The target is a profilin superfamily protein from Hexamita inflata.

Target sequence: MISTGYAIMTIEEQKCNILTQNNIKFDEQNLLKLLVTREQAITIGMKINDQRYEVYQYEKKDGELQIQGRTQSMESGFAVVVIDKHLAITYYDYPLLAPSCIKWVKEQLIQVMKK

Starting nanobody, numbered sequentially along the chain: QVQLQESGGGLVQAGGSLRLSCAASERTLSIKIMGWFRQAPGREREFLAQINVILGLTYYAESVKDRTTISRDNAKNTVYLEMNNLNADDTGIYFCAAMNEYDRLDPRDVDYWGQGTQVTVSS

Modelled complex:
Amino acid sequence: MISTGYAIMTIEEQKCNILTQNNIKFDEQNLLKLLVTREQAITIGMKINDQRYEVYQYEKKDGELQIQGRTQSMESGFAVVVIDKHLAITYYDYPLLAPSCIKWVKEQLIQVMKK
Amino acid sequence: QVQLQESGGGLVQAGGSLRLSCAASERTLSIKIMGWFRQAPGREREFLAQINVILGLTYYAESVKDRTTISRDNAKNTVYLEMNNLNADDTGIYFCAAMNEYDRLDPRDVDYWGQGTQVTVSS
Repeated sequence: MISTGYAIMTIEEQKCNILTQNNIKFDEQNLLKLLVTREQAITIGMKINDQRYEVYQYEKKDGELQIQGRTQSMESGFAVVVIDKHLAITYYDYPLLAPSCIKWVKEQLIQVMKK
Repeated sequence: QVQLQESGGGLVQAGGSLRLSCAASERTLSIKIMGWFRQAPGREREFLAQINVILGLTYYAESVKDRTTISRDNAKNTVYLEMNNLNADDTGIYFCAAMNEYDRLDPRDVDYWGQGTQVTVSS
């Protein structure tokens, strides 16, 4: 397991349907607003557990949406991966690195989609 | 391959409302965002509203958000634009647009355009 905490869900009709949740707390309305546009994601950021994350990357890759952010101290990062209606969110504390954590959580997301 | 077909345009009285429909010709999993632009003669296309057809999330242009609603019926591959309190400045050609990527619709990133439907607001 290469993340400090994560959740996997579906989003239907603007509701989060949590499928798996491990060591992570977040506001679902904050998450939904993060997904609307790049400008809004950067403006509002994300709160995970008791920490505020600023978004620094909002990417479209092969029909997927990936969002990345970090705390002001840069000691913790978070990422969101969206594939169709499935979403994974993770955060990772130093020394965990974004590429490895995103790859791992995306693999977990894909496994859930195959079920 | 995908064709977008608008309907619901025409003549509308000032102060009235309109409801436009945009149907996609086939079901496709690639389309993520559908939305609406409008264009008056001699002007640039103006973004109005969009909906993420996968997640249901909406986004509106500030100038029209107080009187505009976008919605979807995924069973029919159709999105709708409702606009209230119409005035003469709302006259123009309304275009449906679709994009295969997440984000705000930008005319340069639109993958599919409809042919447009004329809306004329009379006094």

All structures and binding effects here are computed predictions, not measurements.

## Tyr102Trp

The binder's Tyr102, in CDR3, rests against target Glu64 and Leu65. Is Tyr102Trp predicted to bind less or more avidly than the starting design?

More avidly, and it becomes the baseline. Tryptophan keeps Leu65 and trades Glu64 for target Lys60 and Val82. Its larger ring probably covers more nonpolar surface on these strands.

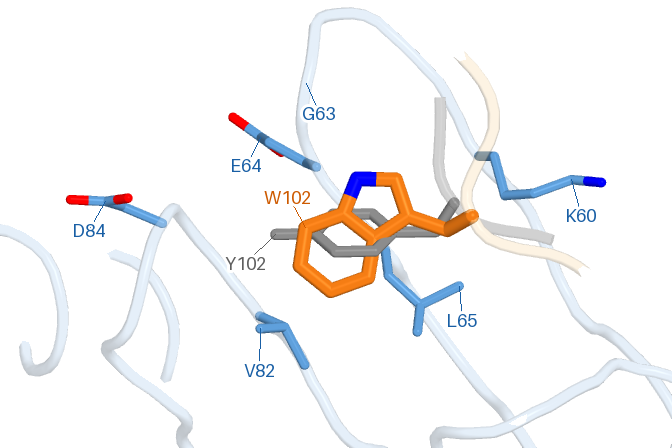
Tyr102Trp (old side chain gray, new orange) with target Lys60, Gly63, Glu64, Leu65, Val82 and Asp84 (blue). Dashes in these pictures mark polar contacts in a single prediction; the text goes by what most predictions agree on, which may be fewer bonds.

## Thr28Ser

The binder's Thr28, in CDR1, makes no lasting target contact. Is Thr28Ser predicted to be the better binder?

No, it is comparable, and the baseline stays. Serine also stays clear of the target, although binder Gly56 gains a backbone hydrogen bond to target Gln14.

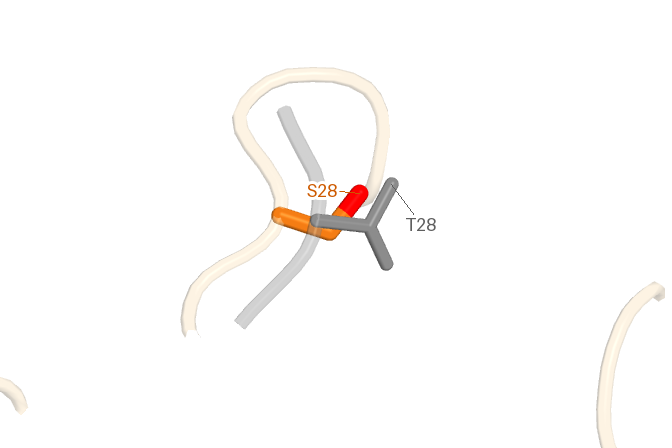
Thr28Ser, with no target residue close enough to draw.

## Arg108Asn

The binder's Arg108, in CDR3, has no steady partner on the target. Which way does predicted affinity move with Arg108Asn?

It stays put, and arginine is retained. Asparagine finds no partner either, so this charge seems unimportant to the interface.

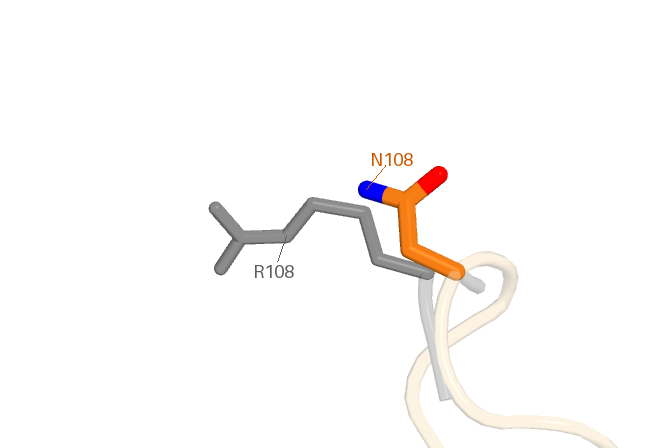
Arg108Asn, with no target residue nearby.

## Gly56Thr

The binder's Gly56, in CDR2, grazes target Glu13 and Gln14. Does Gly56Thr bind less or more avidly in the prediction?

Less avidly, so glycine stays. No reliable bound structure emerges. A branched side chain may crowd this target loop or resist a backbone shape that glycine allows.

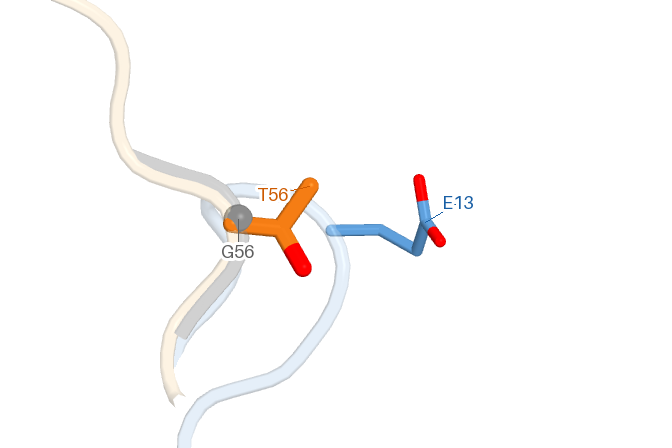
Gly56Thr beside target Glu13.

## Ile54Pro

The binder's Ile54, in CDR2, lies against target Asp84. Is Ile54Pro expected to bind better?

No, worse, and it is dropped. Its placement on the target is uncertain, but proline could distort CDR2 by restricting the backbone and removing an amide hydrogen.

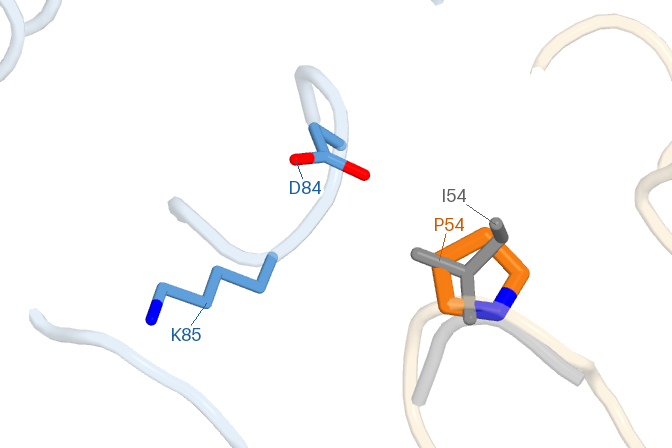
Ile54Pro with target Asp84 and Lys85.

## Asn100Asp

The binder's Asn100, in CDR3, holds no steady target contact. Where does Asn100Asp take the predicted affinity?

Sharply upward, making this the baseline. Asp100 forms a salt bridge and a backbone hydrogen bond with target Lys60, while binder Trp102 gains hydrogen bonds to target Tyr58 and Gly63. Binder Asp103 and Arg104 lose salt bridges to target Lys60 and Glu39, respectively. A well-placed negative charge probably anchors the loop enough to outweigh those losses.

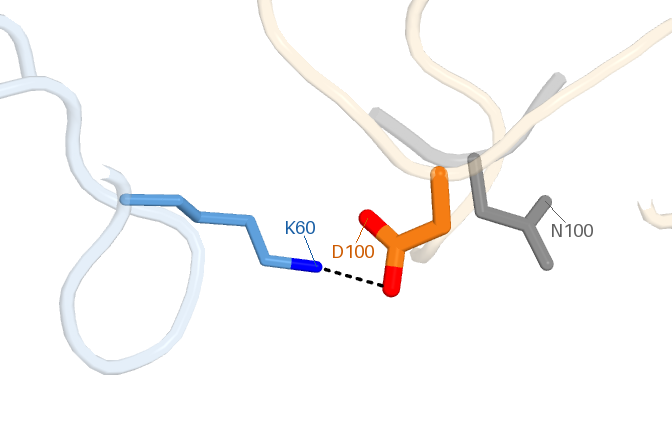
Asn100Asp beside target Lys60.

## Leu29Ser

The binder's Leu29, in CDR1, does not consistently touch the target. Is Leu29Ser modelled to bind less or more avidly?

About equally, so leucine remains. Serine makes no steady contact either, and binder Leu55 slips off target Leu35 at no evident cost.

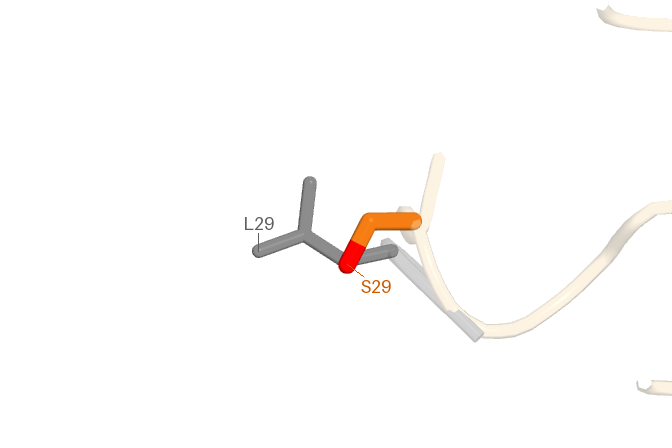
Leu29Ser, with no target residue within drawing range.

## Gly56Ile/Arg104Gln

The binder's Gly56 brushes target Gln14, and its Arg104 leans on target Thr37. Is Gly56Ile/Arg104Gln predicted to be the better binder?

No, far worse, and neither mutation is kept. Both contacts persist, but binder Trp102 loses its hydrogen bond to target Gly63. The earlier threonine result casts suspicion on a branched residue at 56, though losing arginine may also matter.

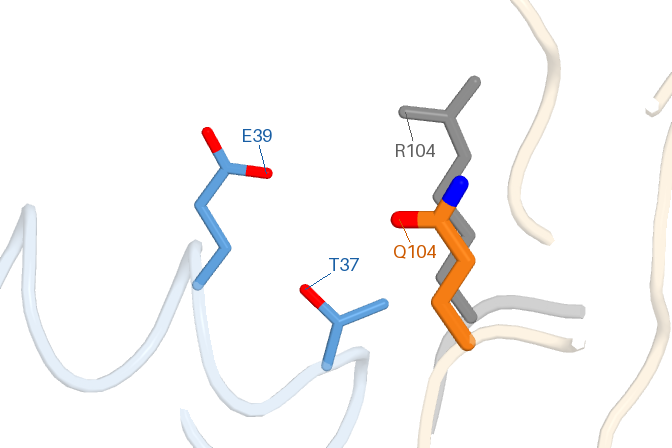
Arg104Gln with target Thr37 and Glu39.

## Leu57Arg

The binder's Leu57, in CDR2, nestles against target Gln14, Leu35 and Val36. Which direction does computed affinity take with Leu57Arg?

Steeply downward, so leucine stays. The complex cannot be modelled with confidence. Target Leu35 and Val36 form a nonpolar helical patch that probably suits a long, charged side chain poorly.

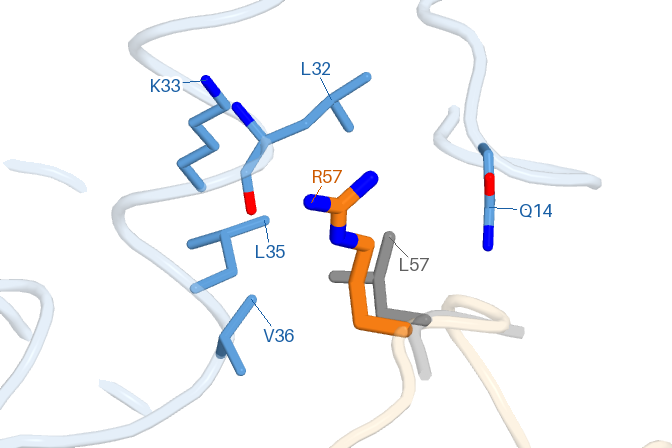
Leu57Arg with target Gln14, Leu32, Lys33, Leu35 and Val36.

## Tyr59Val/Asp100Ser

The binder's Tyr59, in CDR2, covers target Val36 and Thr37, while its Asp100 pairs with target Lys60. Should we expect Tyr59Val/Asp100Ser to bind less or more avidly?

Much less avidly, and the pair is discarded. Valine only skims the surface the ring covered, and serine keeps the backbone hydrogen bond without the salt bridge. Either loss could explain the drop.

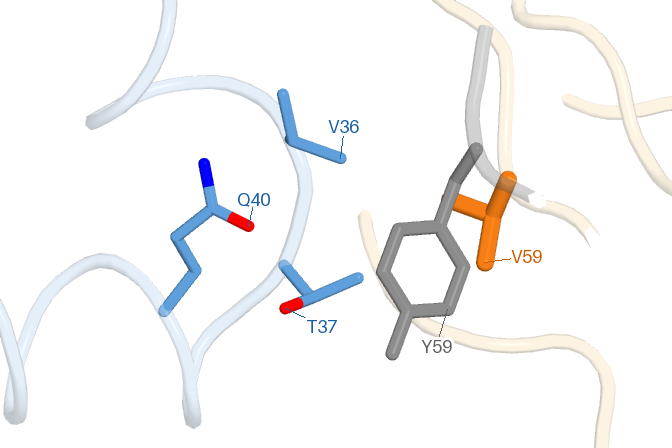
Tyr59Val with target Val36, Thr37 and Gln40.

## Lys32Tyr/Leu57Trp

The binder's Lys32, in CDR1, touches target Gly63, and its Leu57 meets target Gln14, Leu35 and Val36. Does the prediction make Lys32Tyr/Leu57Trp the better binder?

No, a far worse one, so the baseline holds. There is no dependable bound structure to inspect. Tryptophan, like arginine, may be too large for position 57, but the tyrosine could share the blame.

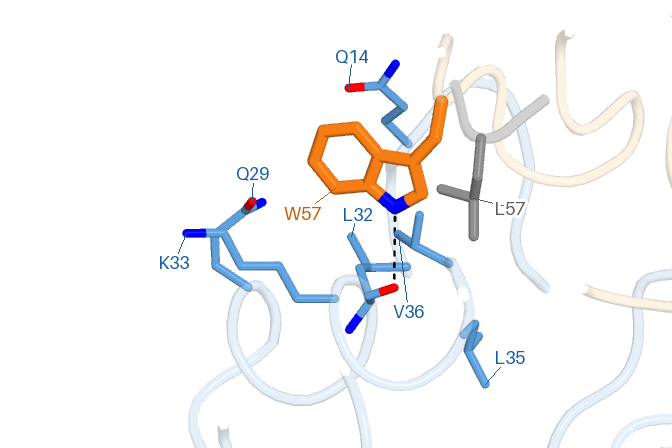
Leu57Trp with target Gln14, Gln29, Leu32, Lys33, Leu35 and Val36.

## Val53Ile/Met99Ser

Neither the binder's Val53, in CDR2, nor its Met99, in CDR3, steadily contacts the target. Which way does predicted affinity move with Val53Ile/Met99Ser?

Upward, and both enter the baseline. Neither new residue makes a steady contact, but binder Ile54, Glu101 and Trp102 now reach target Lys85, Lys60 and Glu64, respectively. Binder Asp100 loses its backbone hydrogen bond to Lys60. The loops may settle differently, though neither mutation can be credited alone.

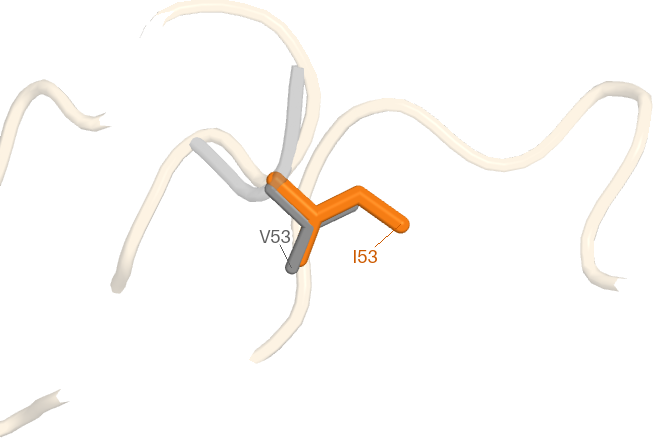
Val53Ile, with no target residue close enough to show.

## Gln50Val

The binder's Gln50, in CDR2, lightly touches target Val36 and Thr37. Is Gln50Val computed to bind less or more avidly?

Far less avidly, so glutamine remains. No trustworthy arrangement of the complex emerges. Such faint contacts do not explain the loss; glutamine may help support the binding loops.

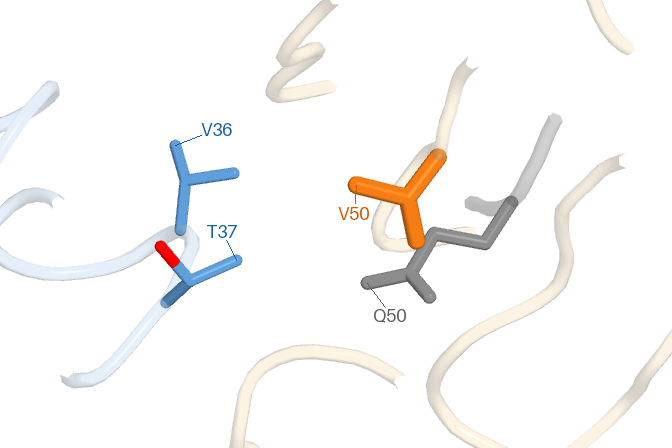
Gln50Val with target Val36 and Thr37.

## Tyr59Phe

The binder's Tyr59 lies across target Val36 and Thr37. Is Tyr59Phe predicted to bind better?

No, about the same, and tyrosine stays. Phenylalanine keeps both contacts, suggesting that the ring does the work and the hydroxyl adds little.

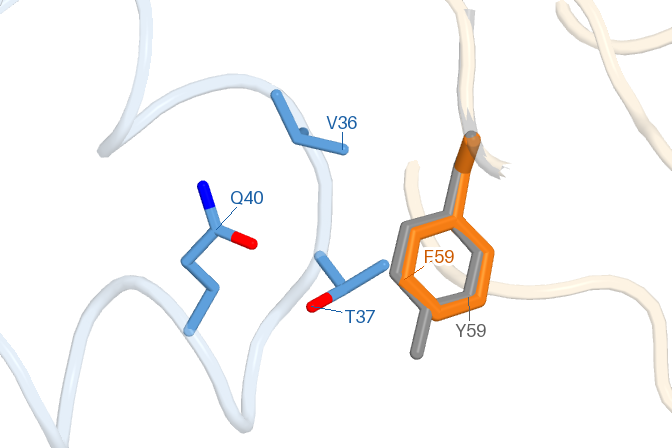
Tyr59Phe with target Val36, Thr37 and Gln40.

## Leu29Ser revisited

The binder's Leu29 still lacks a steady target contact. Where does Leu29Ser move predicted affinity on the present baseline?

Essentially nowhere, and it is again left out. Serine remains apart from the target, consistent with a position outside the interface.

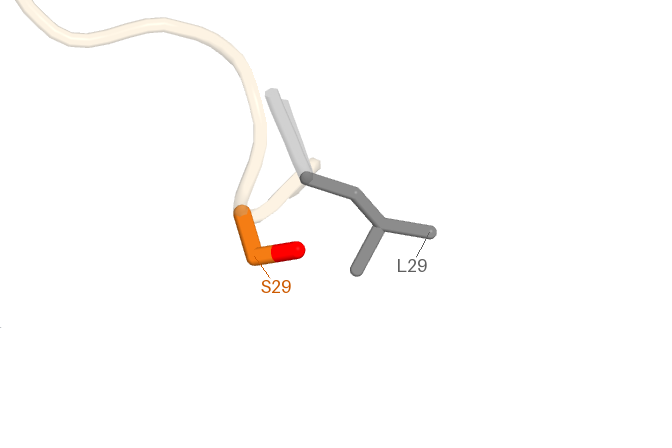
Leu29Ser, again with no target residue nearby.

## Leu55Thr/Tyr59Phe

The binder's Leu55, in CDR2, sits among target Ile11, Leu35, Val82 and Lys85, and its Tyr59 covers target Val36 and Thr37. Is Leu55Thr/Tyr59Phe expected to bind less or more avidly?

Less avidly, so the baseline stands. Phenylalanine keeps its contacts. Threonine retains only Ile11 of the four, while gaining backbone hydrogen bonds with target Glu13 and Gln14. Binder Asp100 and Glu101 lose their salt bridges to target Lys60. Since Tyr59Phe alone changes little, threonine is the likely cause, probably because it fills this largely nonpolar site poorly.

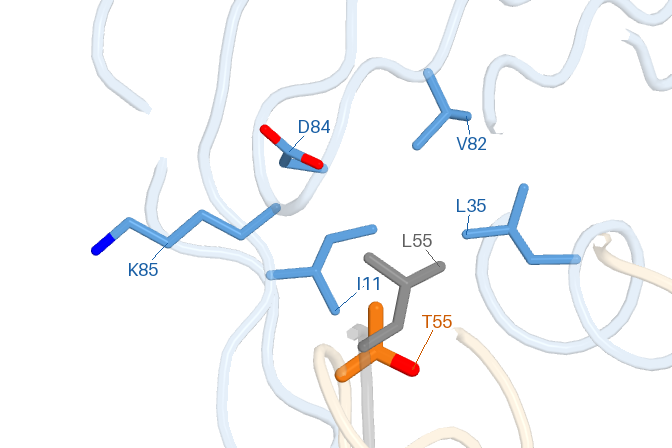
Leu55Thr with target Ile11, Leu35, Val82, Asp84 and Lys85.

## Trp102Tyr/Arg104Gln

The binder's Trp102 contacts target Lys60, Glu64, Leu65 and Val82 and hydrogen-bonds to target Tyr58 and Gly63. Its Arg104 rests on target Thr37. Is Trp102Tyr/Arg104Gln predicted to be the better binder?

No, far worse, and both are set aside. Tyrosine loses Val82 and both hydrogen bonds, while glutamine still touches Thr37. This fits the earlier preference for tryptophan, but Arg104Gln, never tested alone, may contribute.

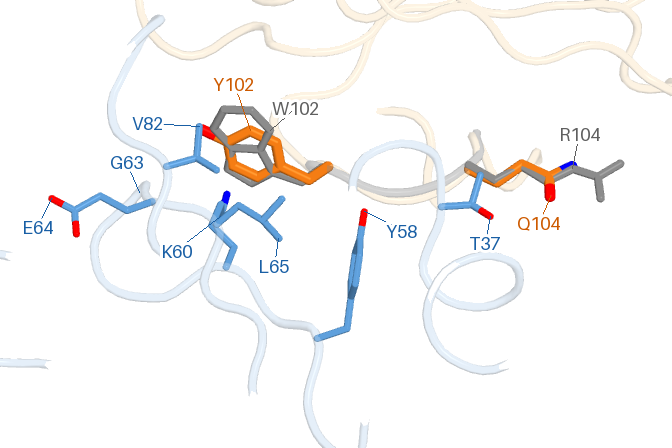
Trp102Tyr/Arg104Gln with target Thr37, Tyr58, Lys60, Gly63, Glu64, Leu65 and Val82.

## What this target wants

The best design carries Val53Ile/Met99Ser/Asn100Asp/Tyr102Trp and is predicted to bind far better than the start, with a confidently modelled interface.

Final sequence: QVQLQESGGGLVQAGGSLRLSCAASERTLSIKIMGWFRQAPGREREFLAQINIILGLTYYAESVKDRTTISRDNAKNTVYLEMNNLNADDTGIYFCAASDEWDRLDPRDVDYWGQGTQVTVSS

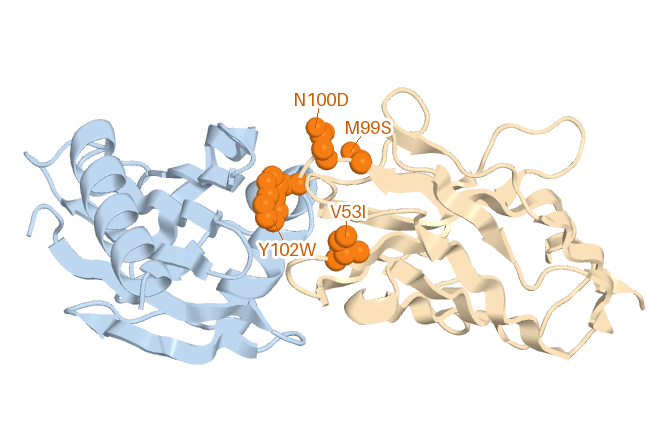
The final complex, with the target pale blue, the binder pale orange and the changed side chains as orange spheres.

In the binder's CDR3, the predictions favor tryptophan at 102, against target Leu65 and Val82, and aspartate at 100, which joins Glu101 in pairing with target Lys60. Binder Asp103 and framework Arg72 also form salt bridges, to target Arg38 and Glu13, though neither is varied.

In CDR2, they favor medium-sized nonpolar side chains: Ile54 by target Asp84 and Lys85, Leu55 by target Ile11, Leu35 and Val82, and Leu57 by target Gln14 and Leu35. Either tyrosine or phenylalanine at 59 suits target Val36 and Thr37. Binder Gln50 and Gly56 are worth keeping despite their faint contacts, as is the Ile53/Ser99 pair.

The predictions argue against valine at binder position 50, proline at 54, threonine at 55, branched residues at 56 and arginine at 57. Tryptophan at 57, valine at 59, serine at 100 and glutamine at 104 are suspect, but appear only in pairs. The mutations tried at 28, 29 and 108 make little predicted difference.